# Reshaping a nanobody against a DUF427 protein

The target is a DUF427 domain-containing protein from Oceanospirillales. Its binding site consists mostly of strands and loops, where aromatic side chains lie among charged ones.

Target sequence: MQNARITLHPNQQRIQVQVDGILLADSTNTLELREHGYPPRHYFPREDVRMDLLTVSETTTYCPFKGRTLYFSLGESLDIAWSYVEPVEGMEAIAGRMVFYEDVSE

Starting nanobody: EVQLVESGGGVVQPGRSLRLSCAASGFTISEYYMHWVRQAPGKGLEWIGNIFRKGSTEYNPSLKSLVTISRDDSTNTLYLQMNSLRAEDTAIYYCARLPPEGLYGEYWGKGTLVTVSS

The two are predicted to dock like this:
Amino acid sequence: MQNARITLHPNQQRIQVQVDGILLADSTNTLELREHGYPPRHYFPREDVRMDLLTVSETTTYCPFKGRTLYFSLGESLDIAWSYVEPVEGMEAIAGRMVFYEDVSE
Amino acid sequence: EVQLVESGGGVVQPGRSLRLSCAASGFTISEYYMHWVRQAPGKGLEWIGNIFRKGSTEYNPSLKSLVTISRDDSTNTLYLQMNSLRAEDTAIYYCARLPPEGLYGEYWGKGTLVTVSS
């Protein structure tokens, strides 16, 4: 993988996430992460996410450019969201924020 | 035992199209995030795209107009359609069962070589 480059862009436009008709996230305060070779993704503050509806999975992953993640499920919809709970140096702004896969975004 | 076996590689002329297959066994591909990734000679891994459990797809923005990922659940097979091939598309192409983030983890096929050459 050549020269991955990550930039973070504050976003004030309203972004909503629904899964199975359930509104899981609704924010005007996301960070849009842009990474070379990947589509952009919105990182939600946890206060804008229905964390009470999500359960922590045993799945974890590591990205050398962003850090270690925990994954979250909605009922039988497994691992639909993740969070960088141990971001690498330079990625502290995304710490703890929630990210959703494309199938579950606006 | 989880296995992924890619096929359909070979030598192809620039400007042509090629469809790769990935036969999965030991699991049902529609229950996982499935990915295509490639590695050109002497280069690192480059993510091509994925297919979600419900069937929608997501692609590397640099490749989005050139590739299509699909899946046939009845044969448990993942596909990669590549169009307008160029010499820089020469690579080993892998299918993989990966979590949503990162290229490191669970299960990879052995790869199939695609050589784009006059």
């Amino acid at each position: 993988m050549q020269n991955a480059r990550i930039t973070l862009h504050p976003n004030q436009q309203r972004i909503q996430v629904q899964v199975d008709g359930i509104l899981l996230a609704d924010s005007t305060n996301t960070l849009e992460l842009r990474e070379h070779g990947y589509p952009p993704r919105h990182y939600f503050p946890r206060e804008d996410v229905r964390m009470d509806l999500l359960t922590v999975s045993e799945t974890t992953t590591y990205c050398p450019f962003k850090g270690r993640t925990l994954y979250f499920s909605l009922g039988e919809s497994l691992d639909i969201a993740w969070s960088y709970v141990e971001p690498v140096e330079g990625m502290e702004a995304i710490a703890g924020r929630m990210v959703f896969y494309e199938d579950v975004s606006e | 035992e989880v296995q992924l076996v890619e096929s359909g590689g070979g030598v192809v002329q620039p400007g042509r199209s090629l469809r790769l297959s990935c036969a999965a066994s030991g699991f049902t591909i529609s229950e996982y995030y499935m990915h295509w990734v490639r590695q050109a000679p002497g280069k690192g891994l480059e993510w091509i795209g994925n297919i979600f459990r419900k069937g929608s797809t997501e692609y590397n923005p640099s490749l989005k107009s050139l590739v299509t990922i699909s899946r046939d659940d009845s044969t448990n097979t993942l596909y990669l359609q590549m169009n307008s091939l160029r010499a820089e598309d020469t690579a080993i192409y892998y299918c993989a069962r990966l979590p949503p983030e990162g290229l490191y983890g669970e299960y990879w096929g052995k790869g199939t070589l695609v050589t784009v050459s006059s």

Every structure and binding change here is computed, and none has been checked by experiment. Numbering runs sequentially along each chain, without an antibody scheme.

Initially, binder E58 and E101 form salt bridges with target R41 and K66, respectively, while binder P100 rests against target Y71, W82 and Y101. Mutations are always in the binder. Each mutant is built from and compared with the reference, the best design so far.

## Y33F and F52L

Binder Y33 hydrogen-bonds to the backbone of target D79 and touches Y101, while binder F52 lies against target Y101 and E102. What if both are trimmed?

Predicted binding is essentially unchanged, and the reference stays. The pose shifts, with F33 meeting target Y71 and L52 meeting target Y101. New CDR3 contacts may offset lost framework packing.

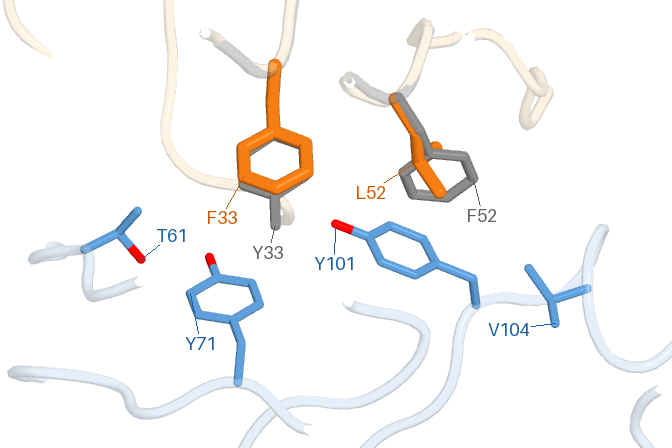
Y33F and F52L near target Y71 and Y101, the old binder overlaid on the new pose, with old side chains gray, new ones orange and target residues blue. Dashes in these pictures mark polar contacts in a single prediction; a bond that most other predictions lack is treated as absent in the text.

## Y32H and F52G

Binder Y32 has no steady contact, but F52 covers target Y101 and E102. What comes of histidine at the first position and no side chain at the second?

Predicted binding is greatly improved, and this mutant becomes the reference. The backbones of binder G52 and S56 now hydrogen-bond to target Y101, and binder N50 packs against it. Removing the ring probably lets CDR2 settle closer, though Y32H may contribute.

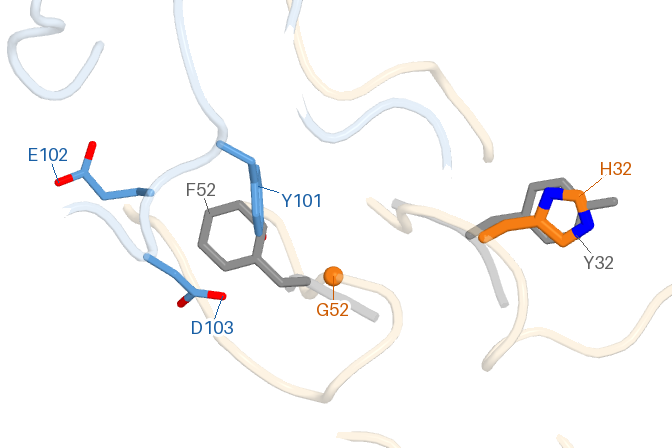
F52G and Y32H, with target Y101, E102 and D103.

## Y33M, R53Y and E101Q

Binder Y33 and R53 hydrogen-bond to the backbone of the target's E76–D79 loop. Binder E101 pairs with target K66 and bonds to Y71 and Y84. How do methionine, tyrosine and glutamine serve instead?

Predicted binding is sharply reduced, and no reliable pose emerges. Neutral glutamine cannot form the salt bridge, one plausible cause among several.

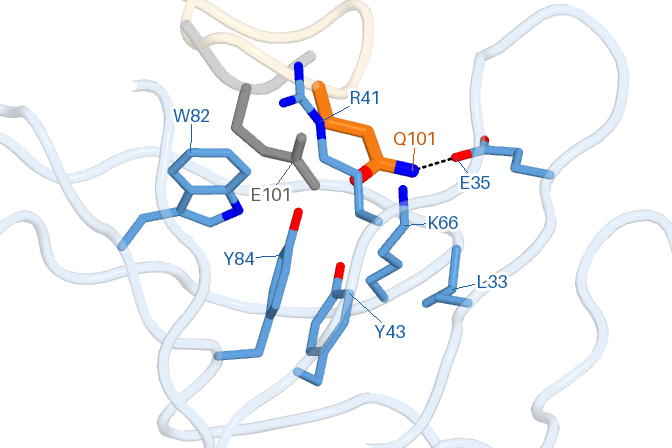
E101Q amid target K66, W82 and Y84.

## N50F, Y59T and E101G

Binder N50 hydrogen-bonds to target Y101, Y59 grazes target P39, and E101 reaches target K66. What if the first grows and the others shrink?

The result is greatly reduced predicted binding, with the nanobody's placement uncertain. Glycine presumably forfeits both the charge pair and the packing of E101, although N50F could also disturb CDR2.

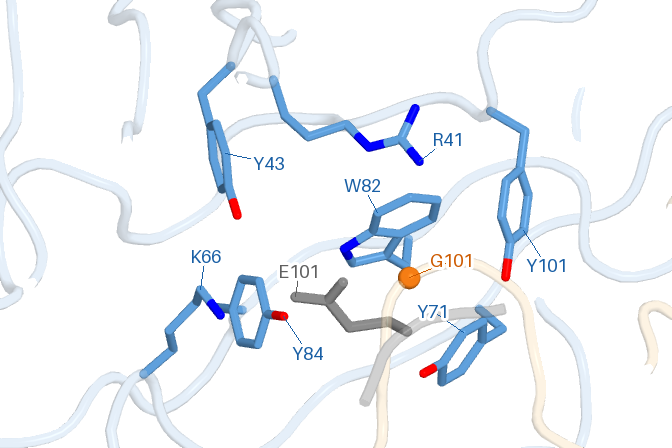
E101G beside target K66, Y71, W82 and Y84.

## N50D, G52P and E101D

Binder N50 and G52 both hydrogen-bond to target Y101. What happens when they change and E101, the partner of target K66, becomes a shorter acid?

Predicted binding is much reduced, leaving no trustworthy pose. Proline restricts the backbone and lacks an amide hydrogen, and D101 may fall short of the lysine, but neither effect is isolated.

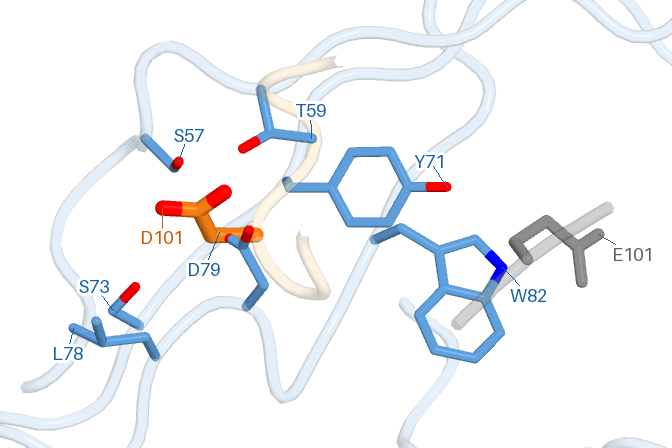
E101D overlaid on the reference pose, with target Y71, D79 and W82.

## E31R, G52F and E106G

Binder E31 and E106 make no lasting contact, while G52 bonds to target Y101. What follows if both acids go and phenylalanine returns?

Predicted binding is strongly reduced. F52 again covers target Y101 and E102, but binder N50 loses its packing and Y33 loses part of its hold on the target loop. This fits the idea that the ring obstructs its neighbors, though the charge changes may matter too.

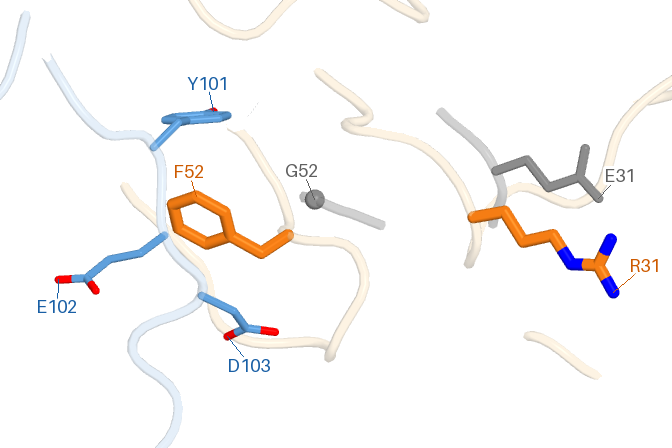
G52F and E31R, with target Y101, E102 and D103.

## R53Y, E58D and E101I

Binder R53 bonds to the backbone of target E76, and E58 and E101 pair with target R41 and K66. How does the interface respond when all three change?

Predicted binding is reduced by a wide margin, without a dependable pose. Isoleucine cannot pair with lysine and aspartate has less reach than glutamate, so both salt bridges may suffer.

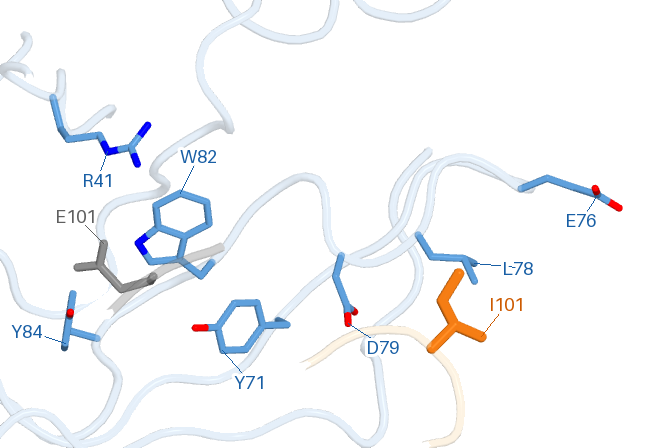
E101I overlaid on the reference pose, with target Y71, W82 and Y84.

## E58Y and L103I

Binder E58 pairs with target R41 and touches Y101, whereas binder L103 only brushes target Y38. How do an aromatic ring and a leucine isomer compare?

They leave predicted binding greatly reduced and the pose unresolved. Loss of the charge facing target R41 seems the likelier cause, since L103 makes so little contact.

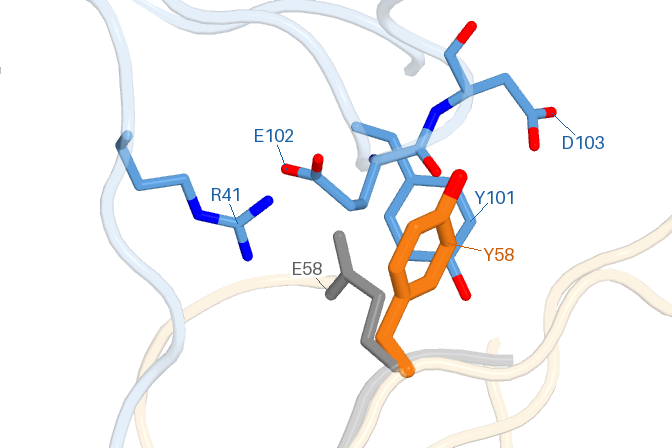
E58Y overlaid on the reference pose, near target R41 and Y101.

## R53Y, E58D and L103I

Binder R53 holds target E76 and L78, E58 pairs with target R41, and L103 skims target Y38. What if these change while position 58 stays acidic?

Predicted binding is again far reduced, and no pose is convincing. Keeping acids at 58 and 101 is evidently insufficient; the shorter reach or the missing arginine may be responsible.

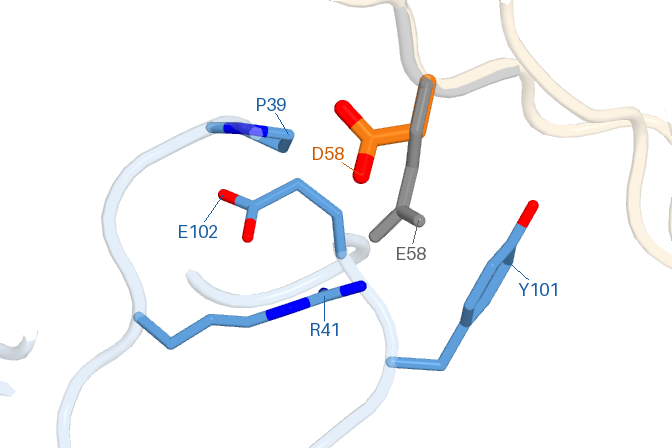
E58D overlaid on the reference pose, near target P39, R41 and Y101.

## Y33M, S56M and Y104A

Binder Y33 bonds to target L78 and D79, S56 bonds to target Y101, and Y104 lies along target Y62, C63 and P64. What do two methionines and an alanine bring?

Predicted binding is heavily reduced, with no settled pose to inspect. Removing two rings plausibly strips packing from separate parts of the site.

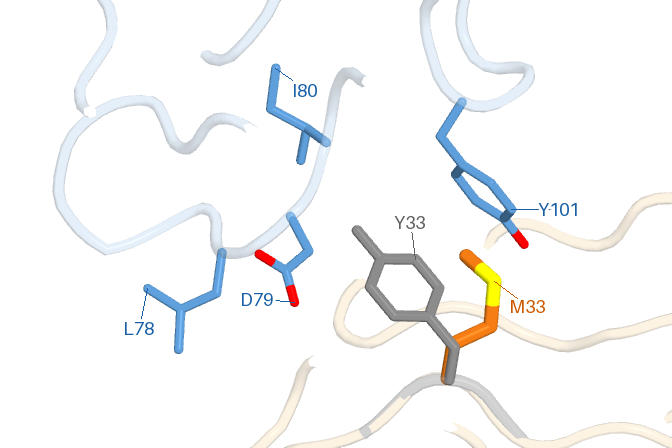
Y33M overlaid on the reference pose, by target L78, D79 and Y101.

## Y33I and Y59F

Binder Y33 contacts target L78, D79 and Y101, while Y59 scarcely reaches target P39. What if the first becomes aliphatic and the second loses its hydroxyl?

Predicted binding is greatly reduced. In a shifted pose, I33 touches only target Y101, F59 has no steady partner, and binder S56 loses its hydrogen bond. A short, branched chain probably cannot span the surface that a ring covers.

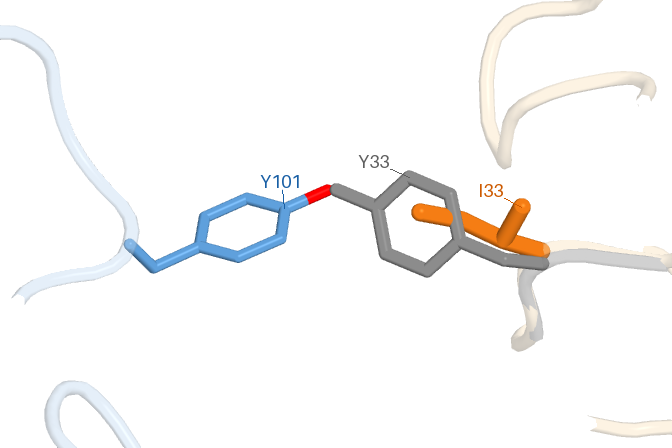
Y33I beside target Y101, the old binder overlaid on the new pose.

## S56H and P100F

Binder S56 bonds to target Y101, and P100 nestles among target Y71, W82 and Y101. How do aromatic side chains fare at these positions?

Predicted binding is steeply reduced. H56 makes no steady contact, F100 trades target Y71 for R41, and binder E101 sits near the like charge of target E35. The added bulk may displace both loops.

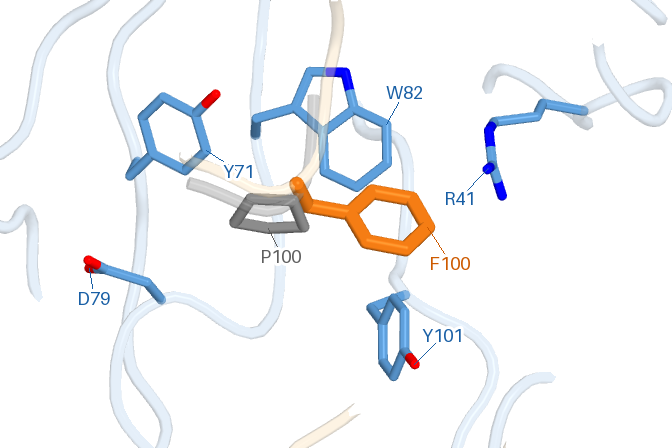
P100F among target R41, Y71, W82 and Y101.

## Y33F, L98G and E106L

Binder Y33 hydrogen-bonds to the backbone of target L78 and D79, while binder L98 and E106 lack steady contacts. What happens when the hydroxyl goes and these CDR3 positions change?

Predicted binding is improved, and all three mutations join the reference. F33 packs against target D79, I80 and Y101, although binder E101 loses its backbone bond to target Y71. Ring packing may matter more than the hydroxyl, or the CDR3 mutations may help indirectly.

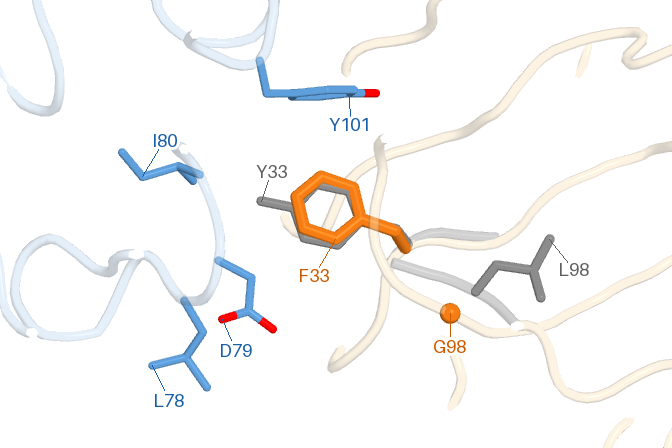
Y33F and L98G, with target L78, D79, I80 and Y101.

## K54Y and P100I

Binder K54 forms a salt bridge with target D20 and contacts S77 and D103. Binder P100 occupies the target's aromatic cluster. What do tyrosine and isoleucine do here?

Predicted binding is much reduced. Y54 merely grazes target S77, and I100 keeps target W82 and Y101 but loses Y71. Both the missing charge pair and the poorer packing probably count.

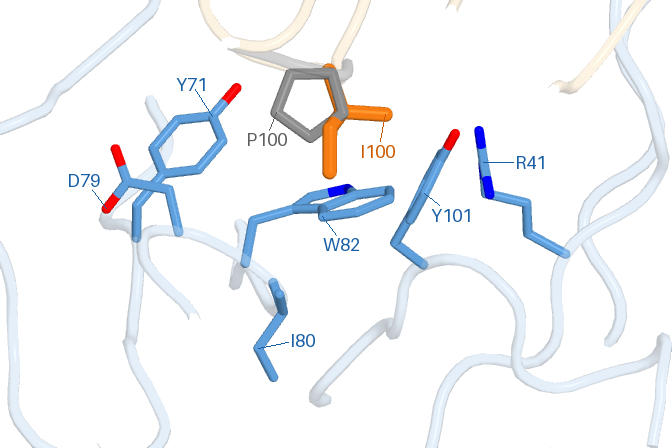
P100I near target Y71, W82 and Y101.

## F33M, I51W and P100L

Binder F33 spans target D79, I80 and Y101, I51 hardly meets the target, and P100 sits among its aromatics. Are other hydrophobic side chains interchangeable with these?

Here predicted binding is severely reduced. M33 retains only target Y101, W51 stays marginal, and L100 exchanges target Y71 for R41. Shape appears to matter more than hydrophobicity alone.

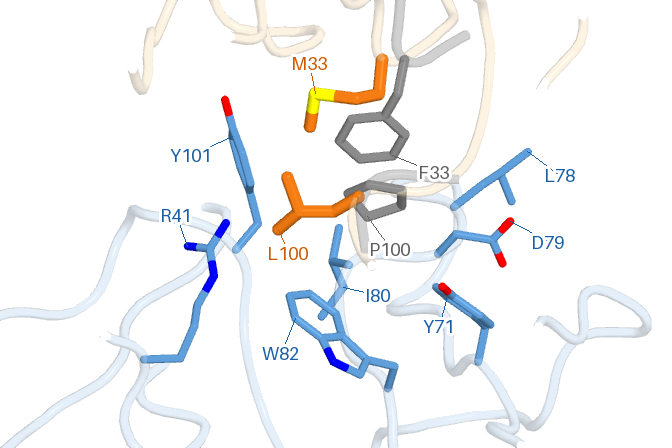
P100L and F33M, with target R41, Y71, W82 and Y101.

## K54P, S56R and Y104W

Binder K54 pairs with target D20, S56 contacts target Y101 and D103, and Y104 lines target Y62 through P64. Where do proline, arginine and tryptophan lead?

They lead to greatly reduced predicted binding. The pose moves, putting P54 against target L78, R56 against target Y101, and W104 against target E35 and F65. These contacts apparently cannot repay the lost salt bridge and original packing.

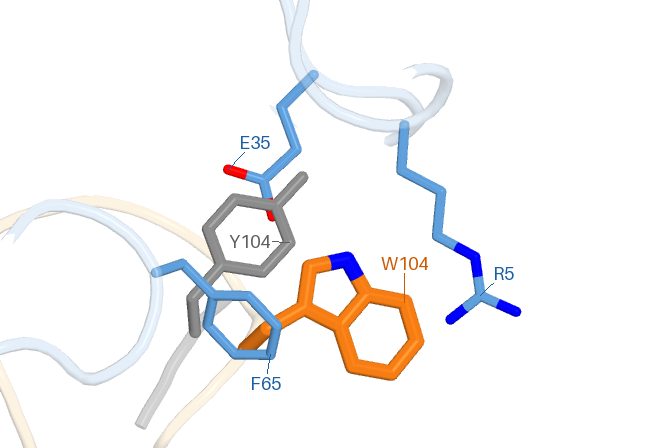
Y104W near target E35 and F65, the old binder overlaid on the new pose.

## I51R, R53E and S56A

Binder I51 lightly touches target Y101, S56 bonds to it, and R53 holds the backbone of target E76. What does redistributing charge across CDR2 do?

Predicted binding is sharply reduced, and no credible pose results. Glutamate at 53 might be repelled by the acidic target loop, while arginine at 51 could disturb the nanobody's own packing.

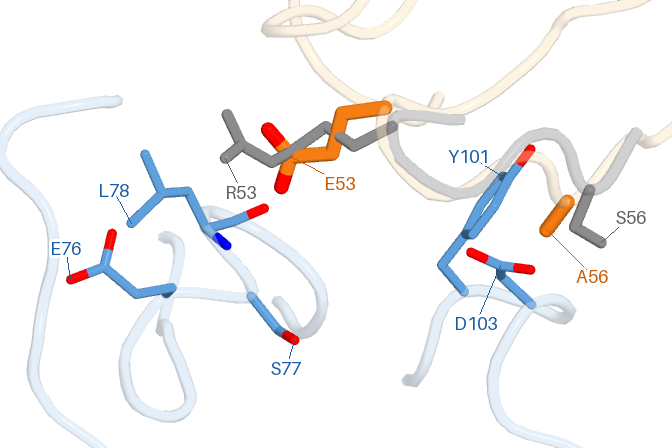
S56A and R53E overlaid on the reference pose, with target E76, L78 and Y101.

## K54R, S56D and G102D

Binder K54 pairs with target D20, S56 touches target Y101 and D103, and G102 brushes target Y38. What about a different base and two added acids?

Predicted binding is strongly reduced. R54 makes only glancing contact, and binder D102 meets target T61. D56 keeps the backbone bond but lies close to target E102 and D103, suggesting repulsion on top of a lost salt bridge.

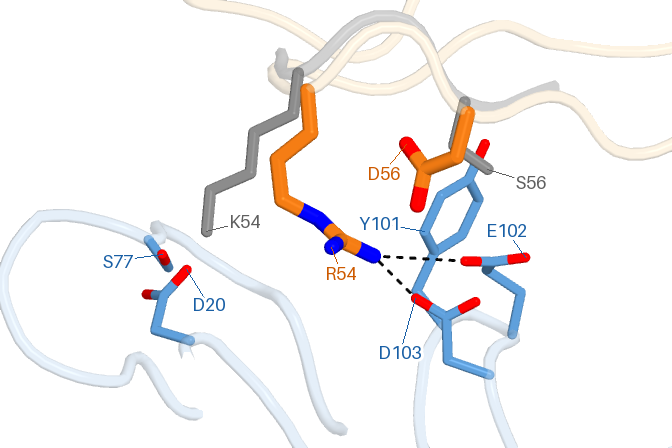
S56D and K54R, with target D20, Y101, E102 and D103.

## E31R and F33Y

Binder E31 has no steady partner, and F33 rests on target D79, I80 and Y101. What if the hydroxyl returns alongside a charge reversal?

Predicted binding is greatly reduced. Y33 touches target I80 and Y101 without regaining its hydrogen bonds, and binder K54 loses its bond to target S77. An unsatisfied hydroxyl may be costly. E31R could also contribute, though it makes no steady contact that would explain how.

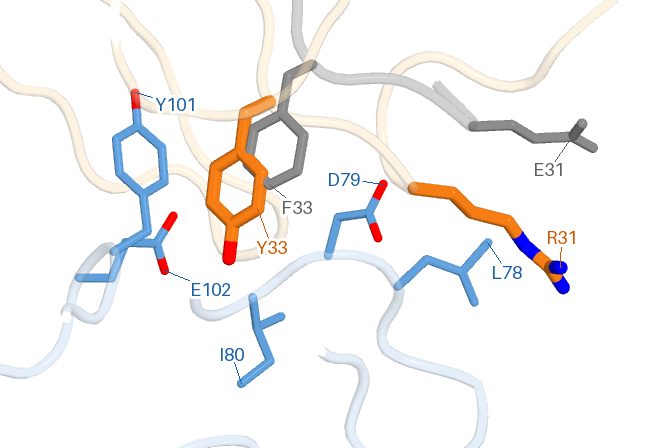
F33Y and E31R, with target D79, I80 and Y101.

## The resulting design and what the target favors

The best design carries Y32H, Y33F, F52G, L98G and E106L. Its predicted binding is greatly improved over the start, and its interface is modelled with confidence.

Final nanobody: EVQLVESGGGVVQPGRSLRLSCAASGFTISEHFMHWVRQAPGKGLEWIGNIGRKGSTEYNPSLKSLVTISRDDSTNTLYLQMNSLRAEDTAIYYCARGPPEGLYGLYWGKGTLVTVSS

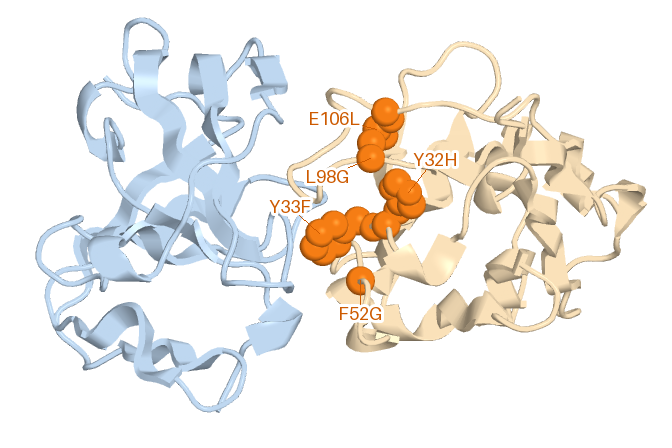
The final complex, with the target pale blue, the binder pale orange and side chains that differ from the start as orange spheres.

The predictions favor a CDR2 that fits closely around target Y101, with glycine at binder position 52 and small, neutral N50 and S56. They favor three salt bridges, from binder K54, E58 and E101 to target D20, R41 and K66, respectively, with binder R53 holding the backbone of target E76.

For packing, they prefer phenylalanine at binder position 33, compact proline at 100 among the target's aromatics, and tyrosine at 104 along target Y62 through P64. Binder framework residues W47, N60 and P61 also meet target G37 through P39, but remain untested.

The predictions disfavor bulk at 52, 56 or 100, aliphatic chains at 33, shortened or neutralized salt-bridge partners, and new acids facing the target's acidic patches. Because every mutant combines mutations, each preference for a single position remains an inference.